Side-chain preferences of a minibinder against UPF0179 protein Msm_0285

A tyrosine just beyond the end of a β-strand marks the binding site on UPF0179 protein Msm_0285 of Methanobrevibacter smithii. Its backbone pairs with a strand of the 63-residue starting minibinder, whose aliphatic side chains gather around it. The structures and binding outcomes described here are all computed predictions, not measurements.

Target sequence: MITLIGKDLAKKGNEFIFYGSVDECENCRFKASCVDSLEKNRKYKIIDVRDNEQKCPVHAENTVIPVEVDRSNITLLSSSKSIFEGSTFSYESADCDEECEYYDYCFPEGLVDGDKCIVLKNHGKHKGECKKGYKLNKLTLGFVI

Starting binder: SRRIVRRIVRLYMRLANRIELEPDGKLGALRFYRGDELINVVYIPLKEAEAILALYEYERRLQ

Structure prediction before any mutation:
């Protein structure tokens, strides 16, 4: 998908988590191909940088760069029953205590409930004990539309 | 909002030990590191990014 971002981020391979933009963007002529192309709280990877910069009063130097992005792959400890490579599922976060020593591995940033995920790689069963009794696998997820 | 600021700070107090803010006009890129490893880049309105930086640095001093 195409979006417009600031010059500092506009490098192939850069990743970022998008937390929204500012109110000035609501009436922007580029809104549909800029802020509206991204979903909040998702992680994106820049896969291509276009060479035609555009003017934008919101960004540094009044400049944005057109880029192509994909959702970043996310590696986590997952309780999903869908564990085979190529399997798809809708992500649903379990209700766990933030004091769990694996919490940050189970609930990485950039992944939101309802996201359509595909198992890209199963790295194997997690060896540690889940206090909630879940069977955890270390998965690398991609995203489907 | 103040809730997203506190949530991000709480998360990255656990995941990172260094933070850098790069302003991008009215937006900001917060880079969270553990040593030399870049953990994540949070791209958010500058006002929220500045609040995150201030609170993160304050809470690190308390540790």
């Amino acid at each position: 998908m195409i979006t417009l971002i600031g010059k500092d981020l506009a490098k192939k391979g850069n990743e970022f988590i998008f937390y929204g933009s500012v109110d000035e963007c609501e009436n922007c002529r580029f809104k549909a191909s800029c802020v509206d192309s991204l979903e909040k709280n998702r992680k994106y990877k820049i896969i291509d940088v276009r060479d035609n910069e555009q003017k934008c009063p919101v960004h540094a130097e009044n400049t944005v760069i057109p880029v192509e992005v994909d959702r970043s792959n996310i590696t986590l400890l997952s309780s999903s029953k869908s564990i085979f490579e190529g399997s798809t599922f809708s992500y649903e976060s379990a209700d766990c205590d933030e004091e769990c020593e694996y919490y940050d591995y189970c609930f990485p940033e950039g992944l939101v409930d309802g996201d359509k995920c595909i198992v890209l790689k199963n790295h194997g069963k997690h060896k540690g004990e889940c206090k909630k009794g879940y069977k955890l696998n270390k998965l690398t997820l991609g995203f489907v539309i | 909002s103040r809730r997203i600021v506190r949530r991000i700070v709480r998360l990255y107090m656990r995941l990172a030990n260094r933070i850098e803010l790069e302003p991008d006009g009215k937006l900001g890129a917060l880079r969270f590191y553990r040593g030399d490893e870049l953990i994540n880049v949070v791209y958010i309105p500058l006002k929220e990014a500045e609040a995150i930086l201030a609170l993160y640095e304050y809470e690190r001093r308390l540790q």

The binder's third strand runs along target Ile17 and Tyr19, its first helix faces the acidic target residues Glu98, Asp104 and Glu109, and the turn between its first two strands meets target His59. Each variant is made from and compared with the reference, the best design so far.

(1) Arg14Lys/Glu22Asn/Arg31Lys alters a helix arginine paired with target Asp104 and two strand residues beside target Asp8, where Glu22 brings a like charge and Arg31 forms a salt bridge. Versus the reference, the variant is predicted to bind about equally well, and it is set aside. Lys14 keeps its bridge and Asn22 hydrogen-bonds to Asp8, which Lys31 scarcely reaches. Relief of repulsion may offset the lost pairing.

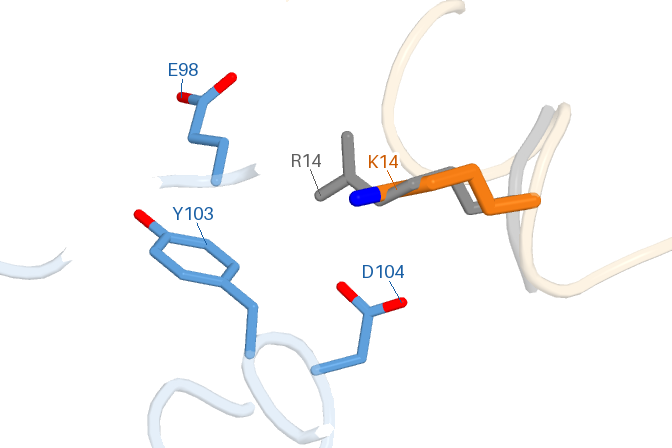
Arg14Lys near target Glu98, Tyr103 and Asp104, with the old side chain gray, the new one orange and target residues blue. Dashes in these pictures mark polar contacts in a single prediction; the text goes by what most predictions agree on, which may be fewer bonds.

(2) Asn40Glu changes a third-strand residue that rests on target Ile17 and hydrogen-bonds to target Lys43. In the model, the mutant looks like a probable step backward and is not retained. Glu40 gains a salt bridge with Lys43, but binder Ile4, Tyr12 and Arg31 lose interactions, which may outweigh the gains.

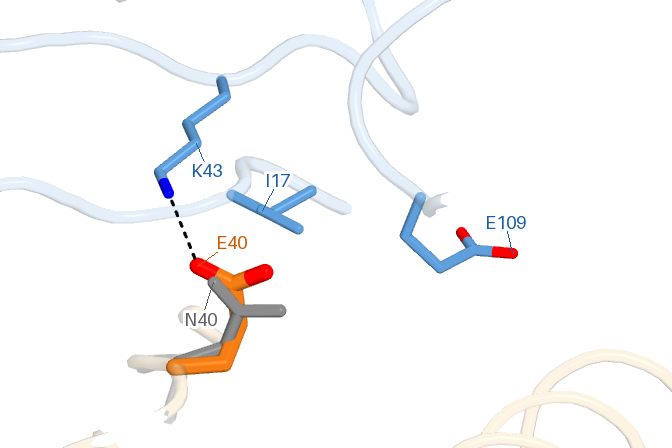
Asn40Glu with target Ile17, Lys43 and Glu109.

(3) Val41Arg replaces a third-strand valine that touches target Phe16 and pairs with the backbone of target Ile17. Predicted binding improves, and the variant becomes the reference. Arg41 preserves both interactions, reaches target Leu9 and Asn14, and hydrogen-bonds to the backbone of target Glu15. Its long chain probably covers surface that valine cannot reach.

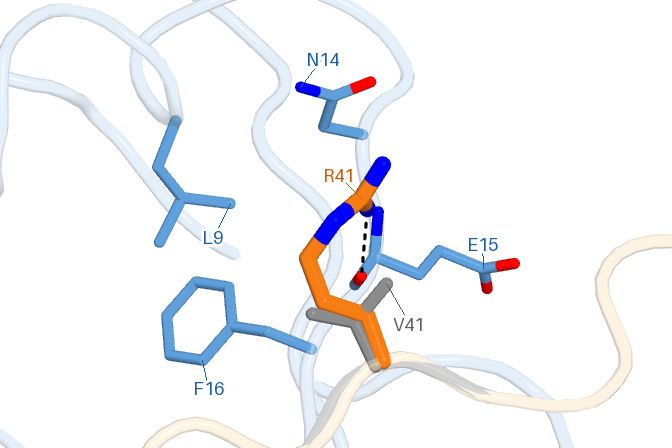
Val41Arg with target Leu9, Asn14, Glu15 and Phe16.

(4) Glu22Gln removes the first-strand negative charge lying against target Asp8. The variant is expected to bind about as well as the reference, which stands. Gln22 still touches Asp8, suggesting that the repulsion costs little.

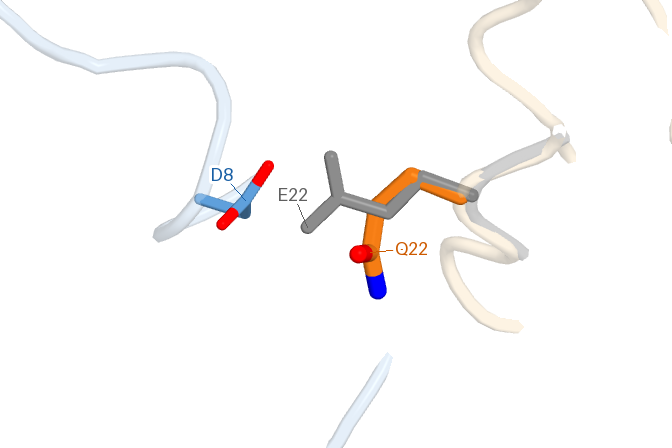
Glu22Gln beside target Asp8.

(5) Leu11Arg/Glu22Gln combines that edit beside target Asp8 with replacement of a helix leucine resting on target Glu109. The mutant looks like a slight improvement in the prediction, and both edits are carried forward. Arg11 stays against Glu109 while adding a salt bridge to target Asp104 and a hydrogen bond to the backbone of target Phe107. Since Glu22Gln alone is neutral, the likely cause is a cation suited to this acidic patch.

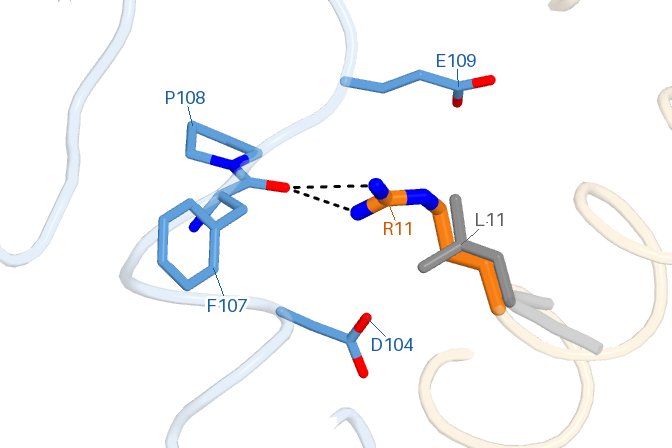
Leu11Arg with target Asp104, Phe107, Pro108 and Glu109.

(6) Tyr12Lys/Arg14Tyr changes two helix residues, the first hydrogen-bonded to target Glu109 and the second bridged to target Asp104. Computed binding is greatly reduced, and the reference stays. Both new side chains touch the same partners without those polar bonds, and binder Arg11 shifts its bridge from Asp104 to Glu109. Weaker anchoring of the helix is plausible, although neither edit is isolated.

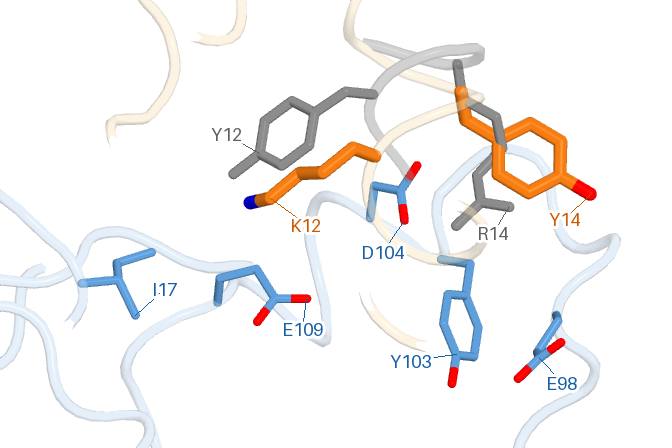
Tyr12Lys/Arg14Tyr with target Ile17, Glu98, Tyr103, Asp104 and Glu109.

(7) Arg14Lys/Asp24Asn/Val42Leu alters the bridge to target Asp104, a first-strand aspartate hydrogen-bonded to target His59 and the Ala60 backbone, and a third-strand valine on target Tyr19. Versus the reference, the variant is predicted to bind far worse and is discarded. Its placement is too uncertain for contacts to be read. Because Lys14 is tolerated in variant 1, suspicion falls mainly on the other two edits.

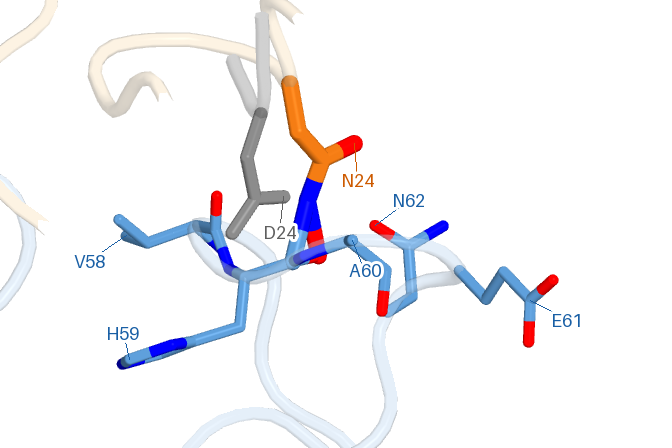
Asp24Asn with target Val58 through Asn62, the old binder laid onto the new pose.

(8) Tyr12Lys/Arg34Val replaces the tyrosine bonded to target Glu109 and a second-strand arginine that only grazes target Tyr105. The modelled mutant looks like a large step backward and is dropped. Lys12 forms a salt bridge with Glu109, Val34 has no stable partner, and binder Leu15, Lys26 and Asn40 lose packing. Taken with variant 6, this suggests that a positive charge cannot stand in for the tyrosine.

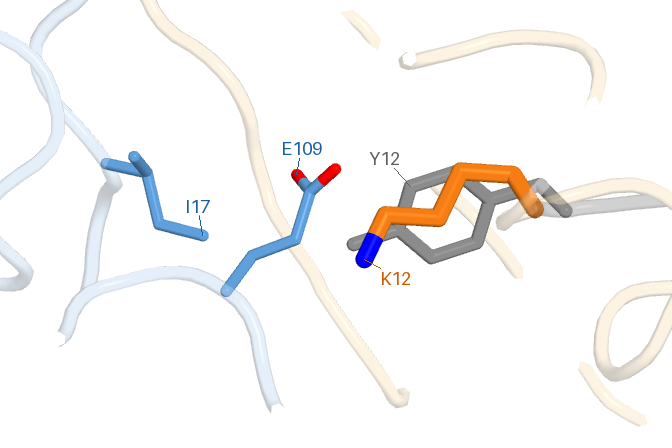
Tyr12Lys with target Ile17 and Glu109.

(9) Arg31Tyr edits a second-strand residue that, in the current reference, no longer holds target Asp8. Predicted binding is essentially unchanged, so Arg31 remains. The tyrosine finds no lasting contact either, which probably explains the indifference.

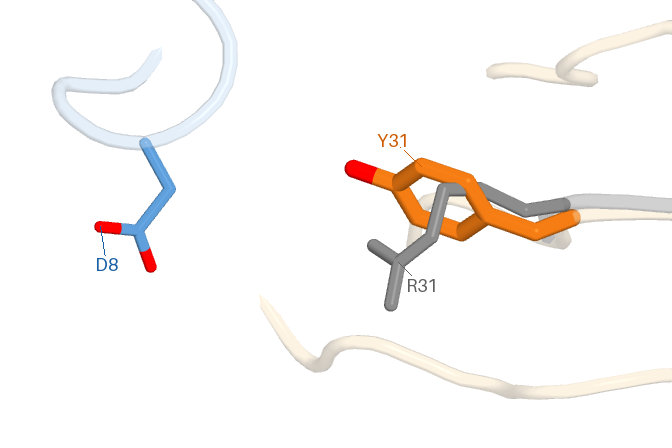
Arg31Tyr with target Asp8.

(10) Ile4Phe/Arg14Lys/Gly25Tyr changes helix contacts with target Tyr19 and Asp104, along with a turn glycine that skims target Val58, His59 and Ala60. The variant is computed to bind far worse than the reference and is not kept. Phe4 and Lys14 retain their partners and Tyr25 lies on target Pro57, Val58 and His59, but binder Ile8, Lys26 and Leu27 lose packing. The added rings may displace their neighbours.

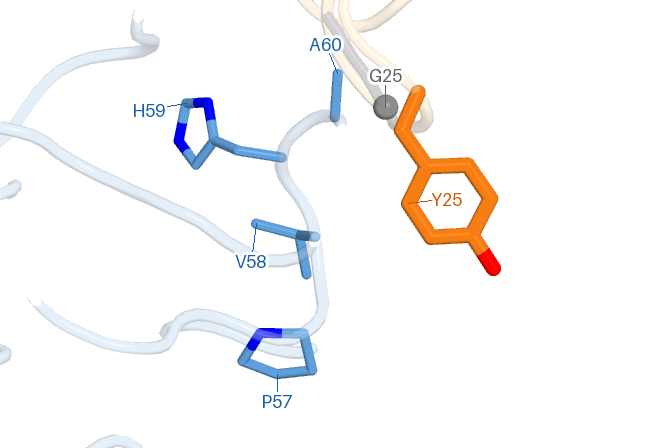
Gly25Tyr with target Pro57, Val58, His59 and Ala60.

(11) Arg11Phe/Tyr12Arg/Val42Gln replaces the arginine engaging target Asp104, Phe107 and Glu109, the tyrosine on Glu109, and the valine on target Tyr19. This mutant looks like a major predicted setback, and the reference holds. No reliable binding geometry emerges, so contacts cannot explain the result.

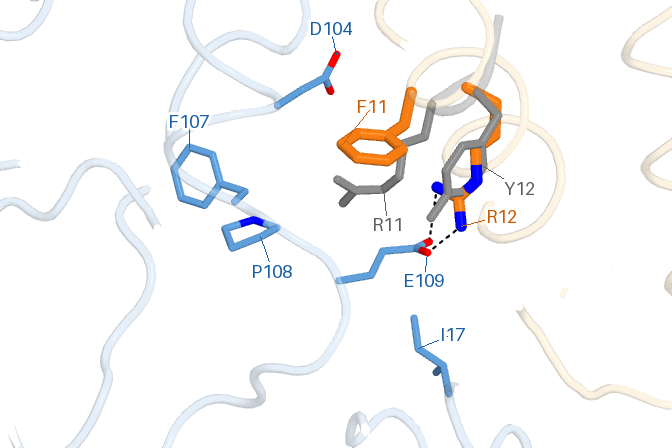
Arg11Phe/Tyr12Arg with target Ile17, Asp104, Phe107, Pro108 and Glu109.

(12) Leu27Met/Asn40Glu/Val42Gly alters a second-strand leucine on target Ser21 and His59, the asparagine at target Ile17 and Lys43, and the valine on target Tyr19. Modelled binding improves, and all three edits enter the reference. Met27 keeps the leucine's partners, Glu40 bridges to Lys43, and Gly42 nearly loses touch with the target, while binder Arg7 engages target Asn41 and Glu109. Asn40Glu alone brings the same new polar contacts yet is probably unfavorable, so the gain may depend on the flexible methionine, the room left by glycine, or the combination.

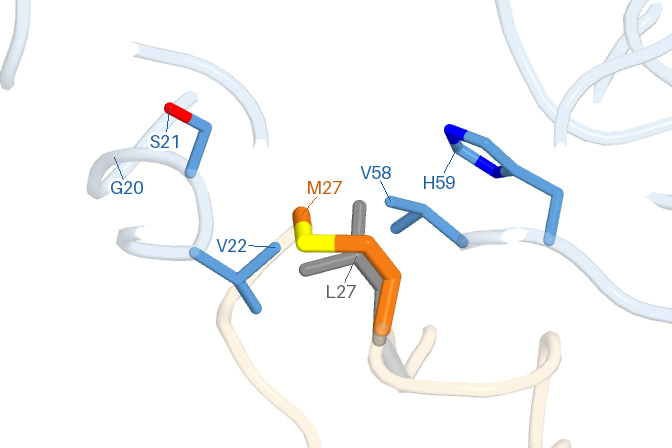
Leu27Met with target Gly20, Ser21, Val22, Val58 and His59.

(13) Asp24His replaces the aspartate bonded to target His59 and the Ala60 backbone. Versus the reference, the variant is predicted to bind worse, and Asp24 stays. His24 gives up both hydrogen bonds and lies against target Asp8 instead. A compact carboxylate probably accepts bonds from this loop in a way that the larger ring cannot.

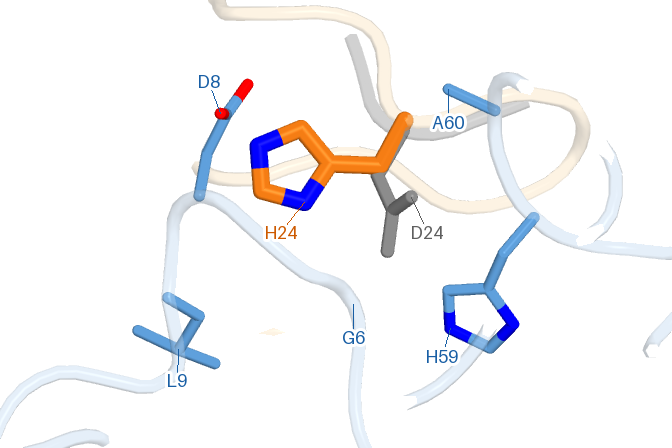
Asp24His with target Gly6, Asp8, Leu9, His59 and Ala60.

(14) Ile4Phe/Arg11Val/Gly25Phe changes the isoleucine on target Tyr19, the glycine near target His59, and the arginine that now bonds to the backbone of target Asp104 and Phe107 while touching Pro108 and Glu109. The mutant looks like a slight step backward in the model and is set aside. Phe4 stays on Tyr19, Val11 touches only Glu109, and Phe25 covers target Pro57 through His59. Lost hydrogen bonds, including those from binder Tyr43 to target Gly6 and His59, may narrowly outweigh the new contacts.

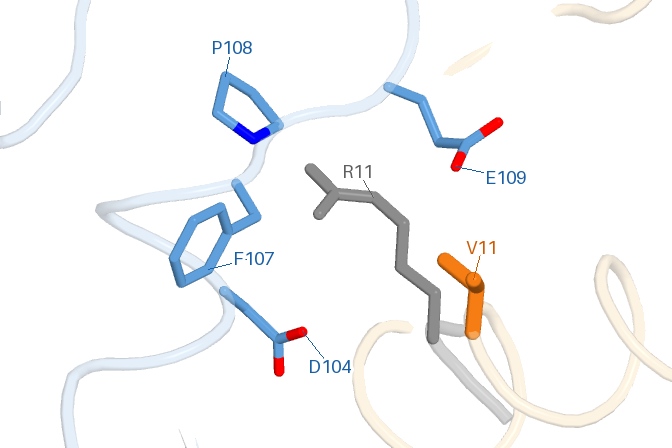
Arg11Val with target Asp104, Phe107, Pro108 and Glu109.

(15) Ile4Leu/Asn17Thr/Ile44Met exchanges the helix and third-strand isoleucines on target Tyr19, plus a first-strand asparagine with no persistent target contact. Predicted binding is slightly improved, and this becomes the reference. Leu4 and Met44 remain on Tyr19, Thr17 stays unengaged, and binder Ile8 gains contact with target Glu109. A better fit around the tyrosine is possible, but the contacts do not settle the cause.

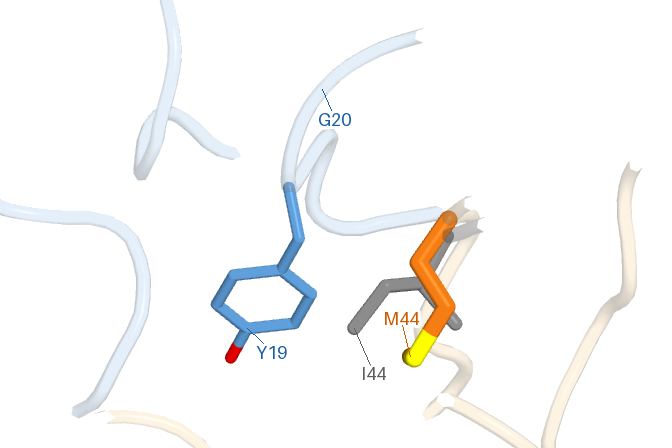
Ile44Met with target Tyr19 and Gly20.

(16) Gly25Met/Arg41Leu/Met44Ile edits the glycine near target His59, the arginine spanning target Leu9 and Asn14 through Ile17, and the methionine on target Tyr19. The variant is expected to bind about as well as the reference and is not adopted. Met25 rests on target Val58 through Ala60, and Ile44 keeps Tyr19. Leu41 retains target Leu9, Phe16 and the backbone pairing but loses Asn14 and Glu15, so gains at the turn may balance losses on the strand.

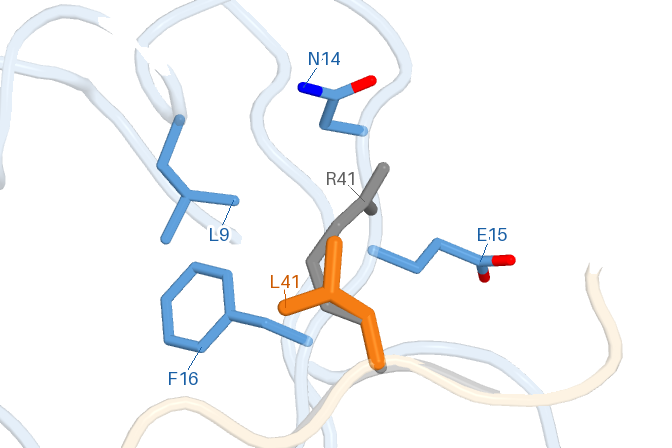
Arg41Leu with target Leu9, Asn14, Glu15 and Phe16.

The best design overall is variant 15, which carries Ile4Leu/Leu11Arg/Asn17Thr/Glu22Gln/Leu27Met/Asn40Glu/Val41Arg/Val42Gly/Ile44Met. It is predicted to bind far better than the start, with a confidently modelled interface.

Final binder: SRRLVRRIVRRYMRLATRIELQPDGKMGALRFYRGDELIERGYMPLKEAEAILALYEYERRLQ

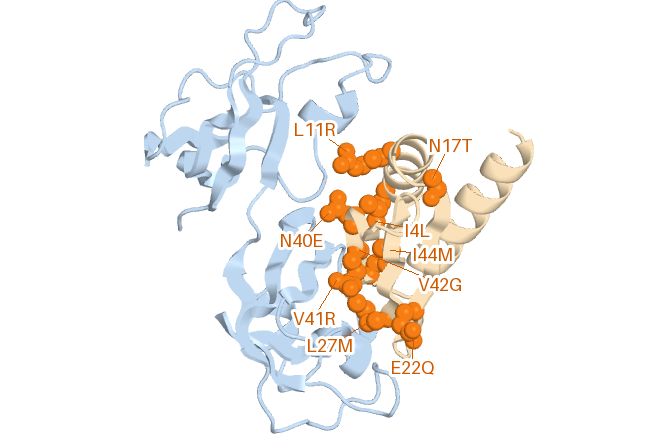
The final complex, with the target pale blue, the binder pale orange and side chains that differ from the start as orange spheres.

The predictions favor a binder strand that pairs with target Ile17 and Tyr19 through positions 41 and 43, with Tyr43 also reaching target His59. At binder position 41, arginine outperforms valine, while leucine is tolerated in combination. Aliphatic side chains at binder positions 4, 8 and 44 surround target Tyr19, and position 42 can be glycine when accompanied by Met27 and Glu40. The target's acidic patch suits a helix bearing arginines at positions 7, 10, 11 and 14, and its His59 loop suits aspartate at binder position 24. Binder positions 22 and 31 appear permissive.

The predictions disfavor replacing binder Asp24 and, less certainly, introducing Glu40 alone. They also disfavor variants that remove Arg11 or Tyr12, enlarge position 42, or place aromatic rings at both 4 and 25. These last cautions rest on combined edits, and Tyr12 is not among the final design's steady contacts, so its role remains uncertain.